# Substitutions in a minibinder against a bacterial periplasmic binding protein domain-containing protein

Target, a bacterial periplasmic binding protein domain-containing protein: MQRHTDPALMGIFCVNDAMALSTALKVKEAGKDQDIKVVGVDGIDEALAAIKEGWLSATVAFSPSEVAKGILDCASLLLRGEKVPSDINVSSHLVTKRDI

Starting minibinder: SDDDSNFIELDSVRNPDGVISRLRDKRTGRPVLRVIKDVDLEDEDVDDDLVDFLRKARNSVGSFYRLTKVTVEKASDTGIEVFLYFNRVN

A model of the two together, with the target as the first chain:
């Protein structure tokens, strides 16, 4: 029997961090934040703080540091007259408390 | 076939350190930001400056869009021109 091993947790995936923060706050105010995990998208500072504080579970985000480094690398190549990749593709990653 | 611009300019904002133009790609309808930004590539804080800028630029296009591509079009000692491409998330 797997009834006691069934997930007691539910997940809510929000299309952005603004919705996720509002949802996670309502979940916390209802006392259900241990049972309902909320996930956002964007990686805005408020969401990262909420993840660090434990009331938002995760967000899916690009890394501004990685993109900034890419821009600077391309700019340096252009200044030296070197061949530059045409595009910097921006990847998103799941960001959890462990990643902060 | 006279297509000198792939973009429609919606507006422009001049800031102390540059100009941000909101564009729309004619073929895809996607939002694009054309950014002319003053930057000193020798400044030890340039990375943090660009990080802050990227966060602000992300916030300027609305909550259903994600940054998916960046191109660096020009660079000089004092500035860069970049395009930020966004896709709608459904």
């Amino acid at each position: 029997m797997q009834r006691h091993t069934d997930p007691a947790l539910m997940g809510i995936f929000c299309v952005n961090d603004a919705m996720a923060l509002s949802t996670a706050l309502k979940v916390k105010e209802a006392g259900k934040d241990q049972d309902i995990k909320v996930v956002g998208v964007d990686g805005i500072d408020e969401a990262l703080a909420a993840i660090k504080e434990g009331w938002l579970s995760a967000t899916v985000a690009f890394s501004p540091s990685e993109v900034a480094k890419g821009i600077l690398d391309c700019a340096s190549l252009l200044l030296r007259g070197e061949k530059v990749p045409s595009d910097i593709n921006v990847s998103s990653h799941l960001v959890t408390k462990r990643d902060i | 076939s006279d297509d000198d611009s792939n973009f429609i300019e919606l507006d422009s904002v001049r800031n102390p350190d540059g100009v941000i133009s909101r564009l729309r790609d004619k073929r895809t309808g996607r939002p694009v930001l054309r950014v002319i930004k003053d930057v000193d590539l020798e400044d030890e804080d340039v990375d943090d400056d660009l990080v802050d800028f990227l966060r602000k630029a992300r916030n300027s296009v609305g909550s259903f869009y994600r940054l998916t591509k960046v191109t660096v079009e020009k660079a000089s000692d004092t500035g860069i021109e970049v395009f930020l491409y966004f896709n709608r998330v459904n």

All structures and effects described here come from computation, with no laboratory measurement behind them.

## V51I+L54I

In the binder's first helix, Val51 contacts target Pro64 and Ser65, while Leu54 lies against target Pro64, Val67, Ala68 and Ile71. Computed binding is essentially unchanged, so the starting design remains the current lead. Ile51 keeps the same partners, and Ile54 trades Ala68 for Phe62. This largely nonpolar patch appears to accept either set of aliphatic side chains.

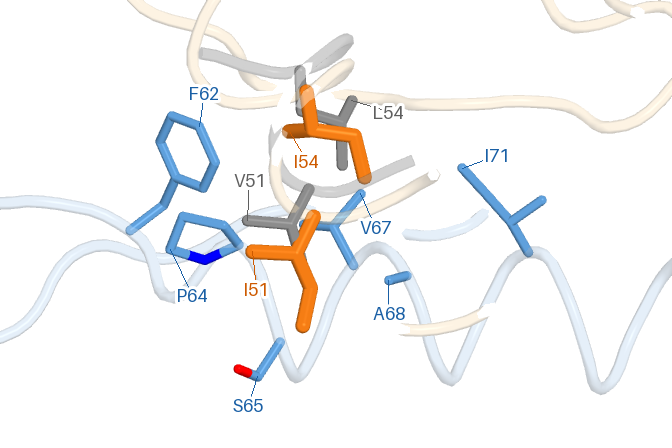
V51I+L54I near target Phe62, Pro64, Ser65, Val67, Ala68 and Ile71, with old side chains gray, new ones orange and target residues blue. Only one of the repeated predictions is pictured each time, with dashes for its possible hydrogen bonds; the text counts only contacts that most of the models share.

## L50I

Binder Leu50, in the same helix, rests on target Leu72. The calculation has no clear preference, and the substitution is not kept. Ile50 also reaches target Ala68 and Ile71, but binder Arg55 loses its salt bridge to target Asp45 and binder Ser63 leaves target Asn16. These changes may offset one another.

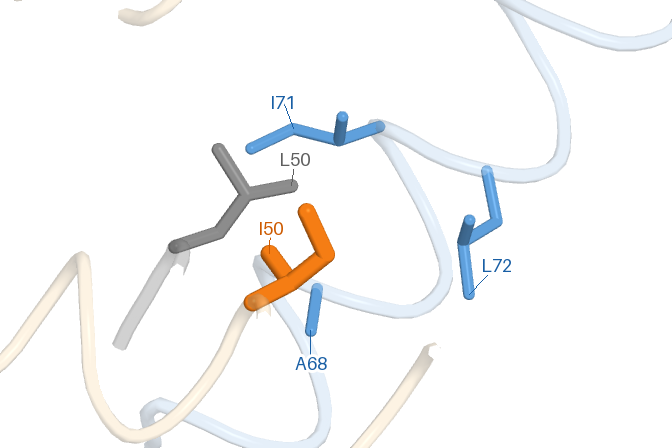
L50I with target Ala68, Ile71 and Leu72.

## R58F+V70M

The binder's helical Arg58 only grazes target Asp42. Its Val70, in the fourth strand, contacts target Ile71 and Ile88 and forms a backbone hydrogen bond with the latter. This mutant is predicted to bind more weakly and is dropped. Phe58 meets target Pro64 and Val67, and Met70 adds Val67, Gly70 and Val90, but binder Leu54 loses target Pro64 and the Arg55 salt bridge disappears. The larger side chains may displace their neighbors, though neither is tested alone.

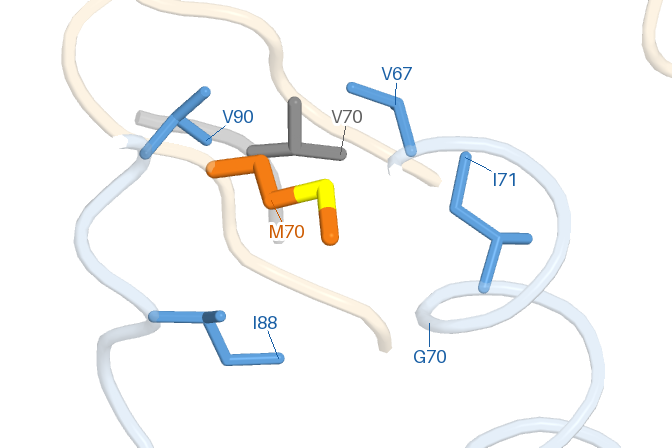
V70M with target Val67, Gly70, Ile71, Ile88 and Val90.

## V51T+R55W

Both positions lie in the binder's helix, where Val51 touches target Pro64 and Ser65 and Arg55 pairs with target Asp45. Computed binding goes down, and the current lead stands. Thr51 retains its partners, while Trp55 gives up the salt bridge and spreads over target Asp42, Gly43, Ile44, Phe62 and Pro64. A bulky ring may suit this acidic loop poorly, although the added polarity at position 51 could also contribute.

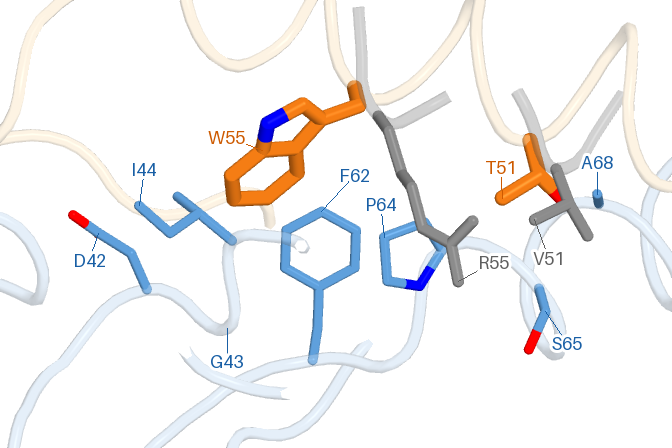
V51T+R55W with target Asp42, Gly43, Ile44, Phe62, Pro64 and Ser65.

## D2E

Asp2, in the binder's N-terminal loop, has no consistent contact with the target. The predicted effect is neutral, and the substitution is set aside. Glu2 preserves the charge and also stays clear of the interface. The salt bridge from binder Arg55 is absent here too, suggesting that it can lapse at little cost.

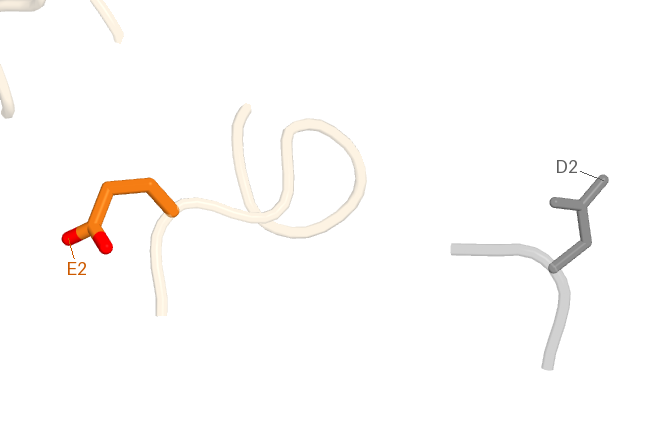
D2E, with the old binder laid onto the new pose and no target residue near enough to draw.

## K69I+V82A

Lys69, in the binder's fourth strand, forms a salt bridge with target Asp87, and Val82, in its fifth, brushes target Ile71. The pair is predicted to destabilize the complex severely and is discarded. No reliable bound arrangement emerges, so new contacts cannot be assigned. Isoleucine cannot pair with aspartate, and alanine may leave a gap in the binder's packing; either could matter.

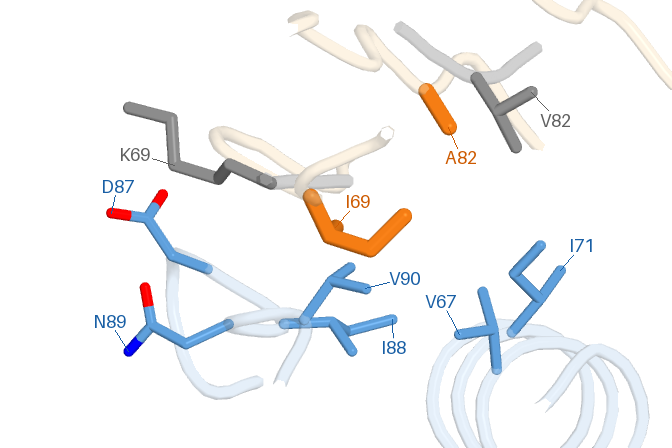
K69I+V82A laid onto the earlier design's pose, near target Val67, Ile71, Asp87 and Ile88.

## V70Y+V72F

Along the binder's fourth strand, Val70 contacts target Ile71 and Ile88, and Val72 contacts target Ile71, Cys74 and Leu78. Predicted binding holds about level, leaving the current lead in place. Tyr70 keeps the backbone hydrogen bond and adds target Val67 and Val90, while Phe72 exchanges Leu78 for Ile88. This hydrophobic surface seems to have room for aromatic rings without rewarding them.

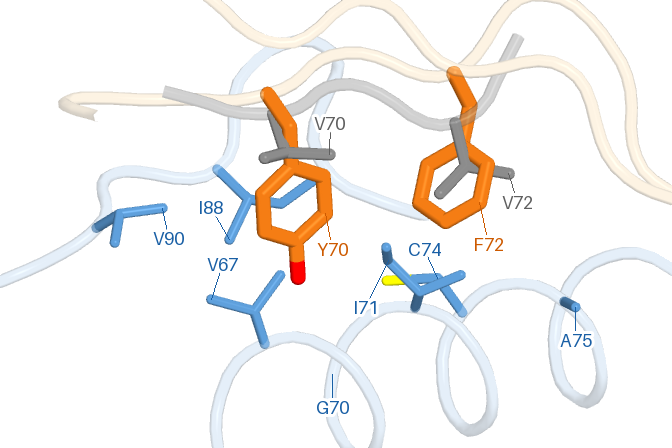
V70Y+V72F with target Val67, Ile71, Cys74, Ile88 and Val90.

## V70K+A75V

Binder Val70 sits against target Ile71 and Ile88, and the binder's loop residue Ala75 touches target Ala75, Leu78 and Leu79. The result is a large predicted loss, and neither substitution is retained. The mutant has no dependable docked structure. Burying a lysine charge among isoleucines is a plausible cause, but valine could also crowd the loop contact.

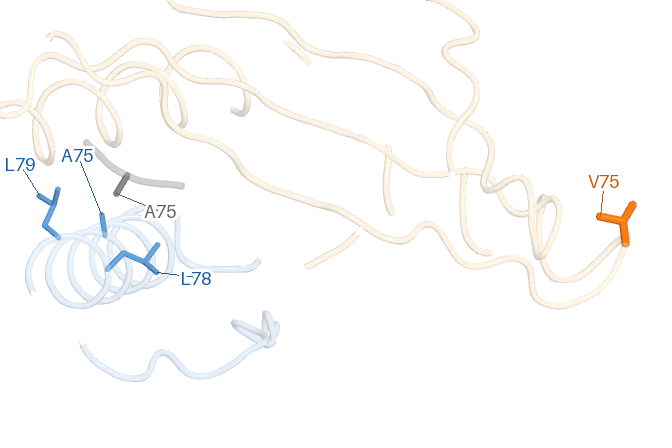
A75V in the mutant laid onto the earlier design's pose, beside target Ala75, Leu78 and Leu79.

## R58K+S63V

The binder's helical Arg58 makes marginal contact with target Asp42, and its loop residue Ser63 touches target Asn16. Computed binding hardly moves, so the current lead is unchanged. Lys58 forms a salt bridge with Asp42 and contacts target Phe62, while Val63 adds target Val15. Lysine preserves the positive charge beside the acidic loop, which may explain the tolerance, though the Arg55 salt bridge is lost.

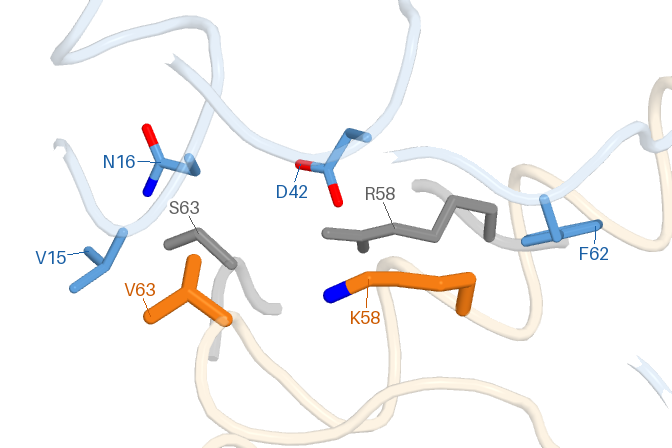
R58K+S63V with target Val15, Asn16, Asp42 and Phe62.

## K69R+E73K

In the binder's fourth strand, Lys69 pairs with target Asp87, and Glu73 lies at the fringe of target Leu78. Computed binding goes up, and this mutant becomes the current lead. Arg69 maintains the salt bridge, and Lys73 remains peripheral. Farther away, binder Arg58 gains a hydrogen bond to the backbone of target Phe62 and a contact with Pro64, while a few nonpolar contacts lapse. Arginine's broad charged group may suit Asp87, or the added positive charge may help generally; the substitutions are not separated.

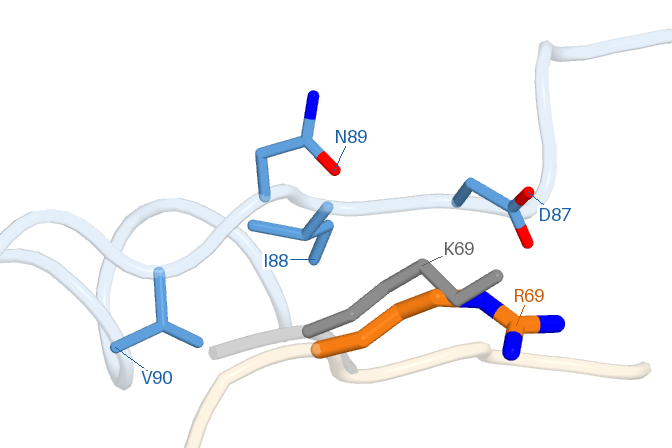
K69R with target Asp87, Ile88, Asn89 and Val90.

## N59D+D77E

The binder's helical Asn59 hydrogen-bonds to both the side chain and backbone of target Asp45, whereas its loop residue Asp77 scarcely reaches target Leu79. The calculation strongly disfavors this mutant, and it is dropped. Asp59 loses those bonds and only skims target Ile44, and binder Arg58 loses its bond to target Phe62. Glu77 stays peripheral. Replacing a hydrogen-bond donor with a negative charge beside Asp45 is the likelier cause, though it is not isolated.

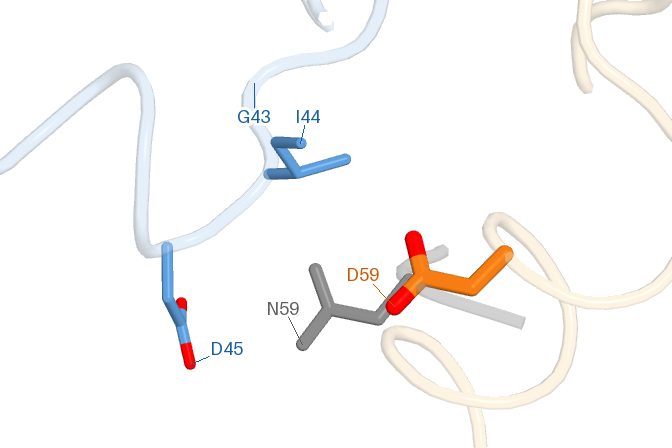
N59D with target Gly43, Ile44 and Asp45.

## V39M+Y85R

Val39, in the binder's third strand, lightly touches target Leu72 and Leu79, and Tyr85, in its fifth, has no regular target partner. No appreciable change in binding is predicted, and the pair is not adopted. Met39 settles against Leu79, while Arg85 stays off the interface. A little more packing at this edge apparently adds little.

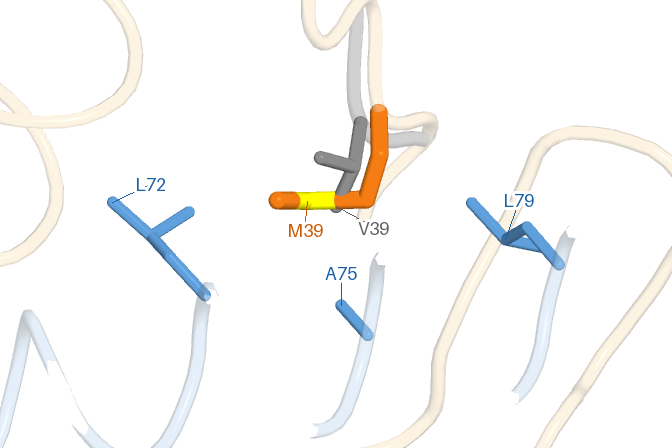
V39M with target Leu72, Ala75 and Leu79.

## R55L

In the current lead, the binder's helical Arg55 forms a salt bridge with target Asp45. The mutant is predicted to bind more weakly, so arginine stays. Leu55 contacts target Pro64 instead, and binder Arg58 shifts from target Gly43, Phe62 and Pro64 to bond with the Asp42 backbone. Because the salt bridge lapses harmlessly in other mutants, the cost may lie in removing positive charge near the acidic loop or in disturbing Arg58.

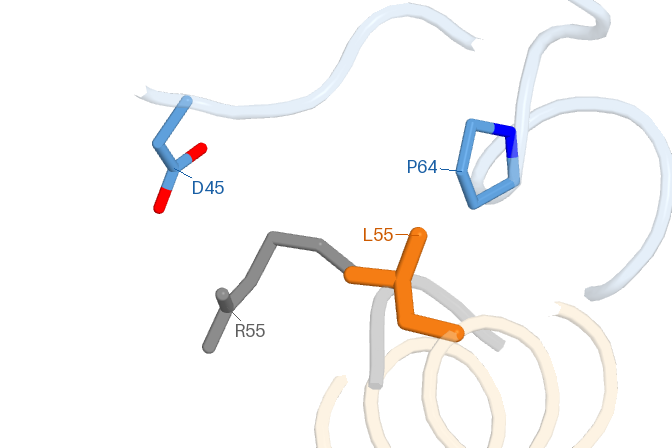
R55L with target Asp45 and Pro64.

## R58L+R69A

Binder Arg58 now lies against target Asp42, Gly43, Phe62 and Pro64, hydrogen-bonding to the Gly43 and Phe62 backbones, and binder Arg69 pairs with target Asp87. Computed binding falls sharply, and both arginines are retained. Leu58 keeps only Phe62, and Ala69 merely grazes target Val90. Binder Arg66 and Thr68 also lose hydrogen bonds to the backbones of target Val15 and Val90, respectively. Removing two polar anchors probably loosens the interface, although their shares are unknown.

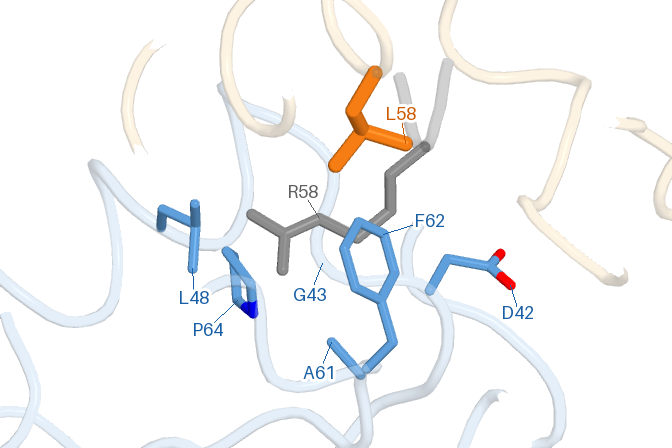
R58L with target Asp42, Gly43, Phe62 and Pro64.

## R66W

Arg66, in the binder's fourth strand, hydrogen-bonds to the backbone of target Val15, contacts Val41 and forms a salt bridge with Asp42. The substitution is predicted to destabilize the complex greatly and is not kept. Trp66 lies against target Val60 and Ser92 instead, and binder Arg58 and Asn59 each lose a hydrogen bond to the target backbone. The neutral ring seems unable to replace arginine's charge and hydrogen bonding.

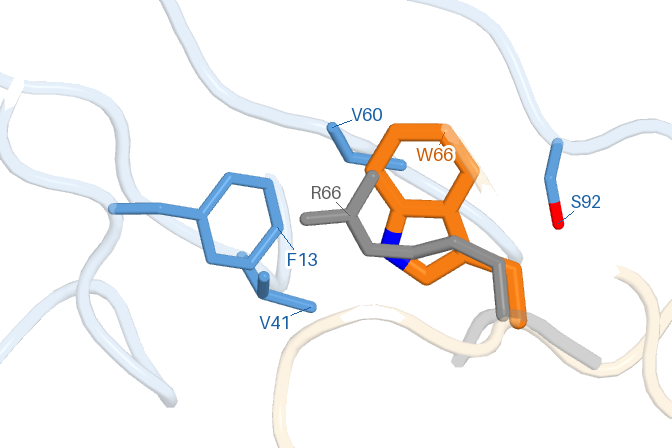
R66W with target Phe13, Val41, Val60 and Ser92, with the old binder laid onto the new pose.

## K74R

Lys74, also in the binder's fourth strand, rests on target Leu78 and Leu79. This substitution gives a predicted gain and joins the current lead. Arg74 keeps the Leu79 contact and hydrogen-bonds to the Leu78 backbone, plausibly capping an exposed carbonyl at the end of the target helix. Binder Leu41 regains target Leu79, although two backbone hydrogen bonds along the binder's strand, to target Ser86 and Val90, are lost.

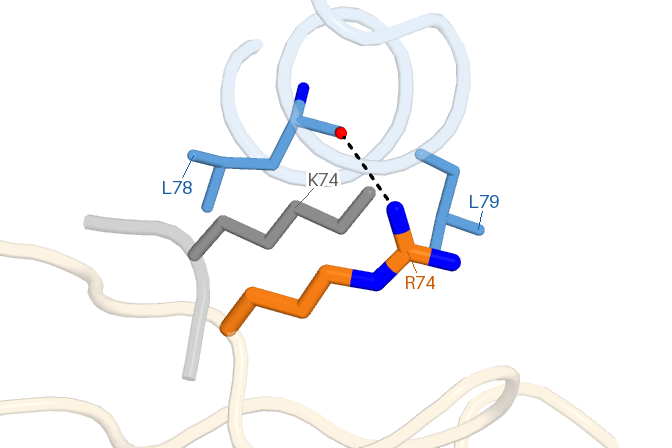
K74R with target Leu78 and Leu79.

## L67N+V70Y

On the same binder strand, Leu67 contacts target Phe62 and Val90, and Val70 contacts target Ile71, Ile88 and Val90. Computed binding drops steeply, so the current lead is kept. Asn67 makes only glancing contacts, whereas Tyr70 preserves its backbone hydrogen bond and adds target Val67 and Gly70. Tyrosine was tolerated earlier, which points toward the polar asparagine on a hydrophobic patch, but that earlier mutant had a different background.

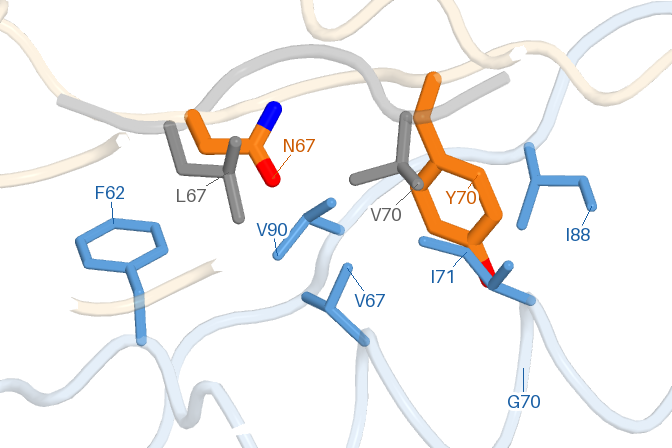
L67N+V70Y with target Phe62, Val67, Gly70, Ile71, Ile88 and Val90.

## R66L

Binder Arg66 links the backbone of target Val15 with target Val41 and Asp42. The calculation shows a large loss of binding, and the substitution is discarded. Leu66 keeps the Val41 contact but forms neither polar interaction, and no other contacts change. Together with R66W, this suggests that the position depends on arginine's polar end.

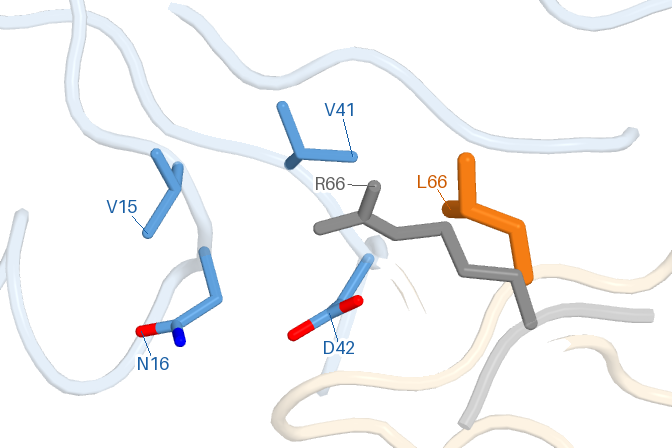
R66L with target Val15, Asn16, Val41 and Asp42.

## What the predictions favor

The best design carries K69R+E73K+K74R and is predicted to bind far more tightly than the starting design, with a confidently modelled interface.

Its sequence: SDDDSNFIELDSVRNPDGVISRLRDKRTGRPVLRVIKDVDLEDEDVDDDLVDFLRKARNSVGSFYRLTRVTVKRASDTGIEVFLYFNRVN

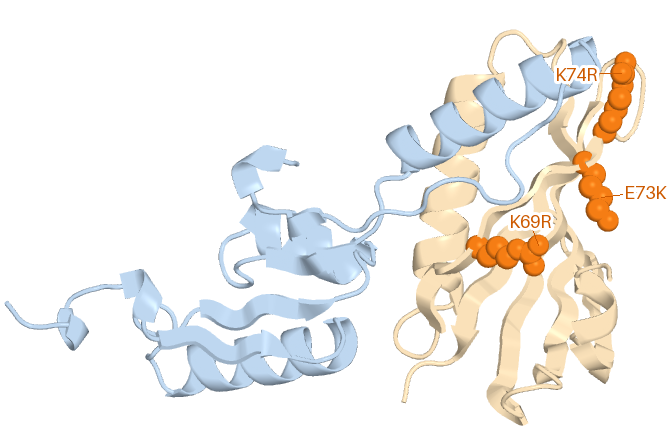
The final complex, with the target pale blue, the binder pale orange and the side chains that differ from the start as orange spheres.

The predictions favor a hydrophobic center bordered by positive charges and hydrogen-bond donors. Binder Leu50, Val51 and Leu54 cover the target helix from Pro64 to Leu72. Binder Leu67, Val70 and Val72 cover target Phe62, Ile71, Cys74, Leu78, Ile88 and Val90, with Val70 also bonded to the Ile88 backbone. These positions appear to want nonpolar side chains, and several tolerate other shapes without a predicted gain.

At the border, the clearest preferences are for binder Arg66, facing target Asp42 and the Val15 backbone, and Arg74, facing the Leu78 backbone. Binder Arg55 is also preferred near target Asp45. Evidence from paired substitutions supports a basic residue at binder position 58 near target Asp42, a neutral donor at 59 for Asp45, and a basic residue at 69 for Asp87.

The calculations argue against exchanging these polar anchors for hydrophobic residues and, less directly, against placing an acid beside target Asp45 or putting asparagine at binder position 67 or lysine at 70. Extra contacts alone do not reliably raise computed binding.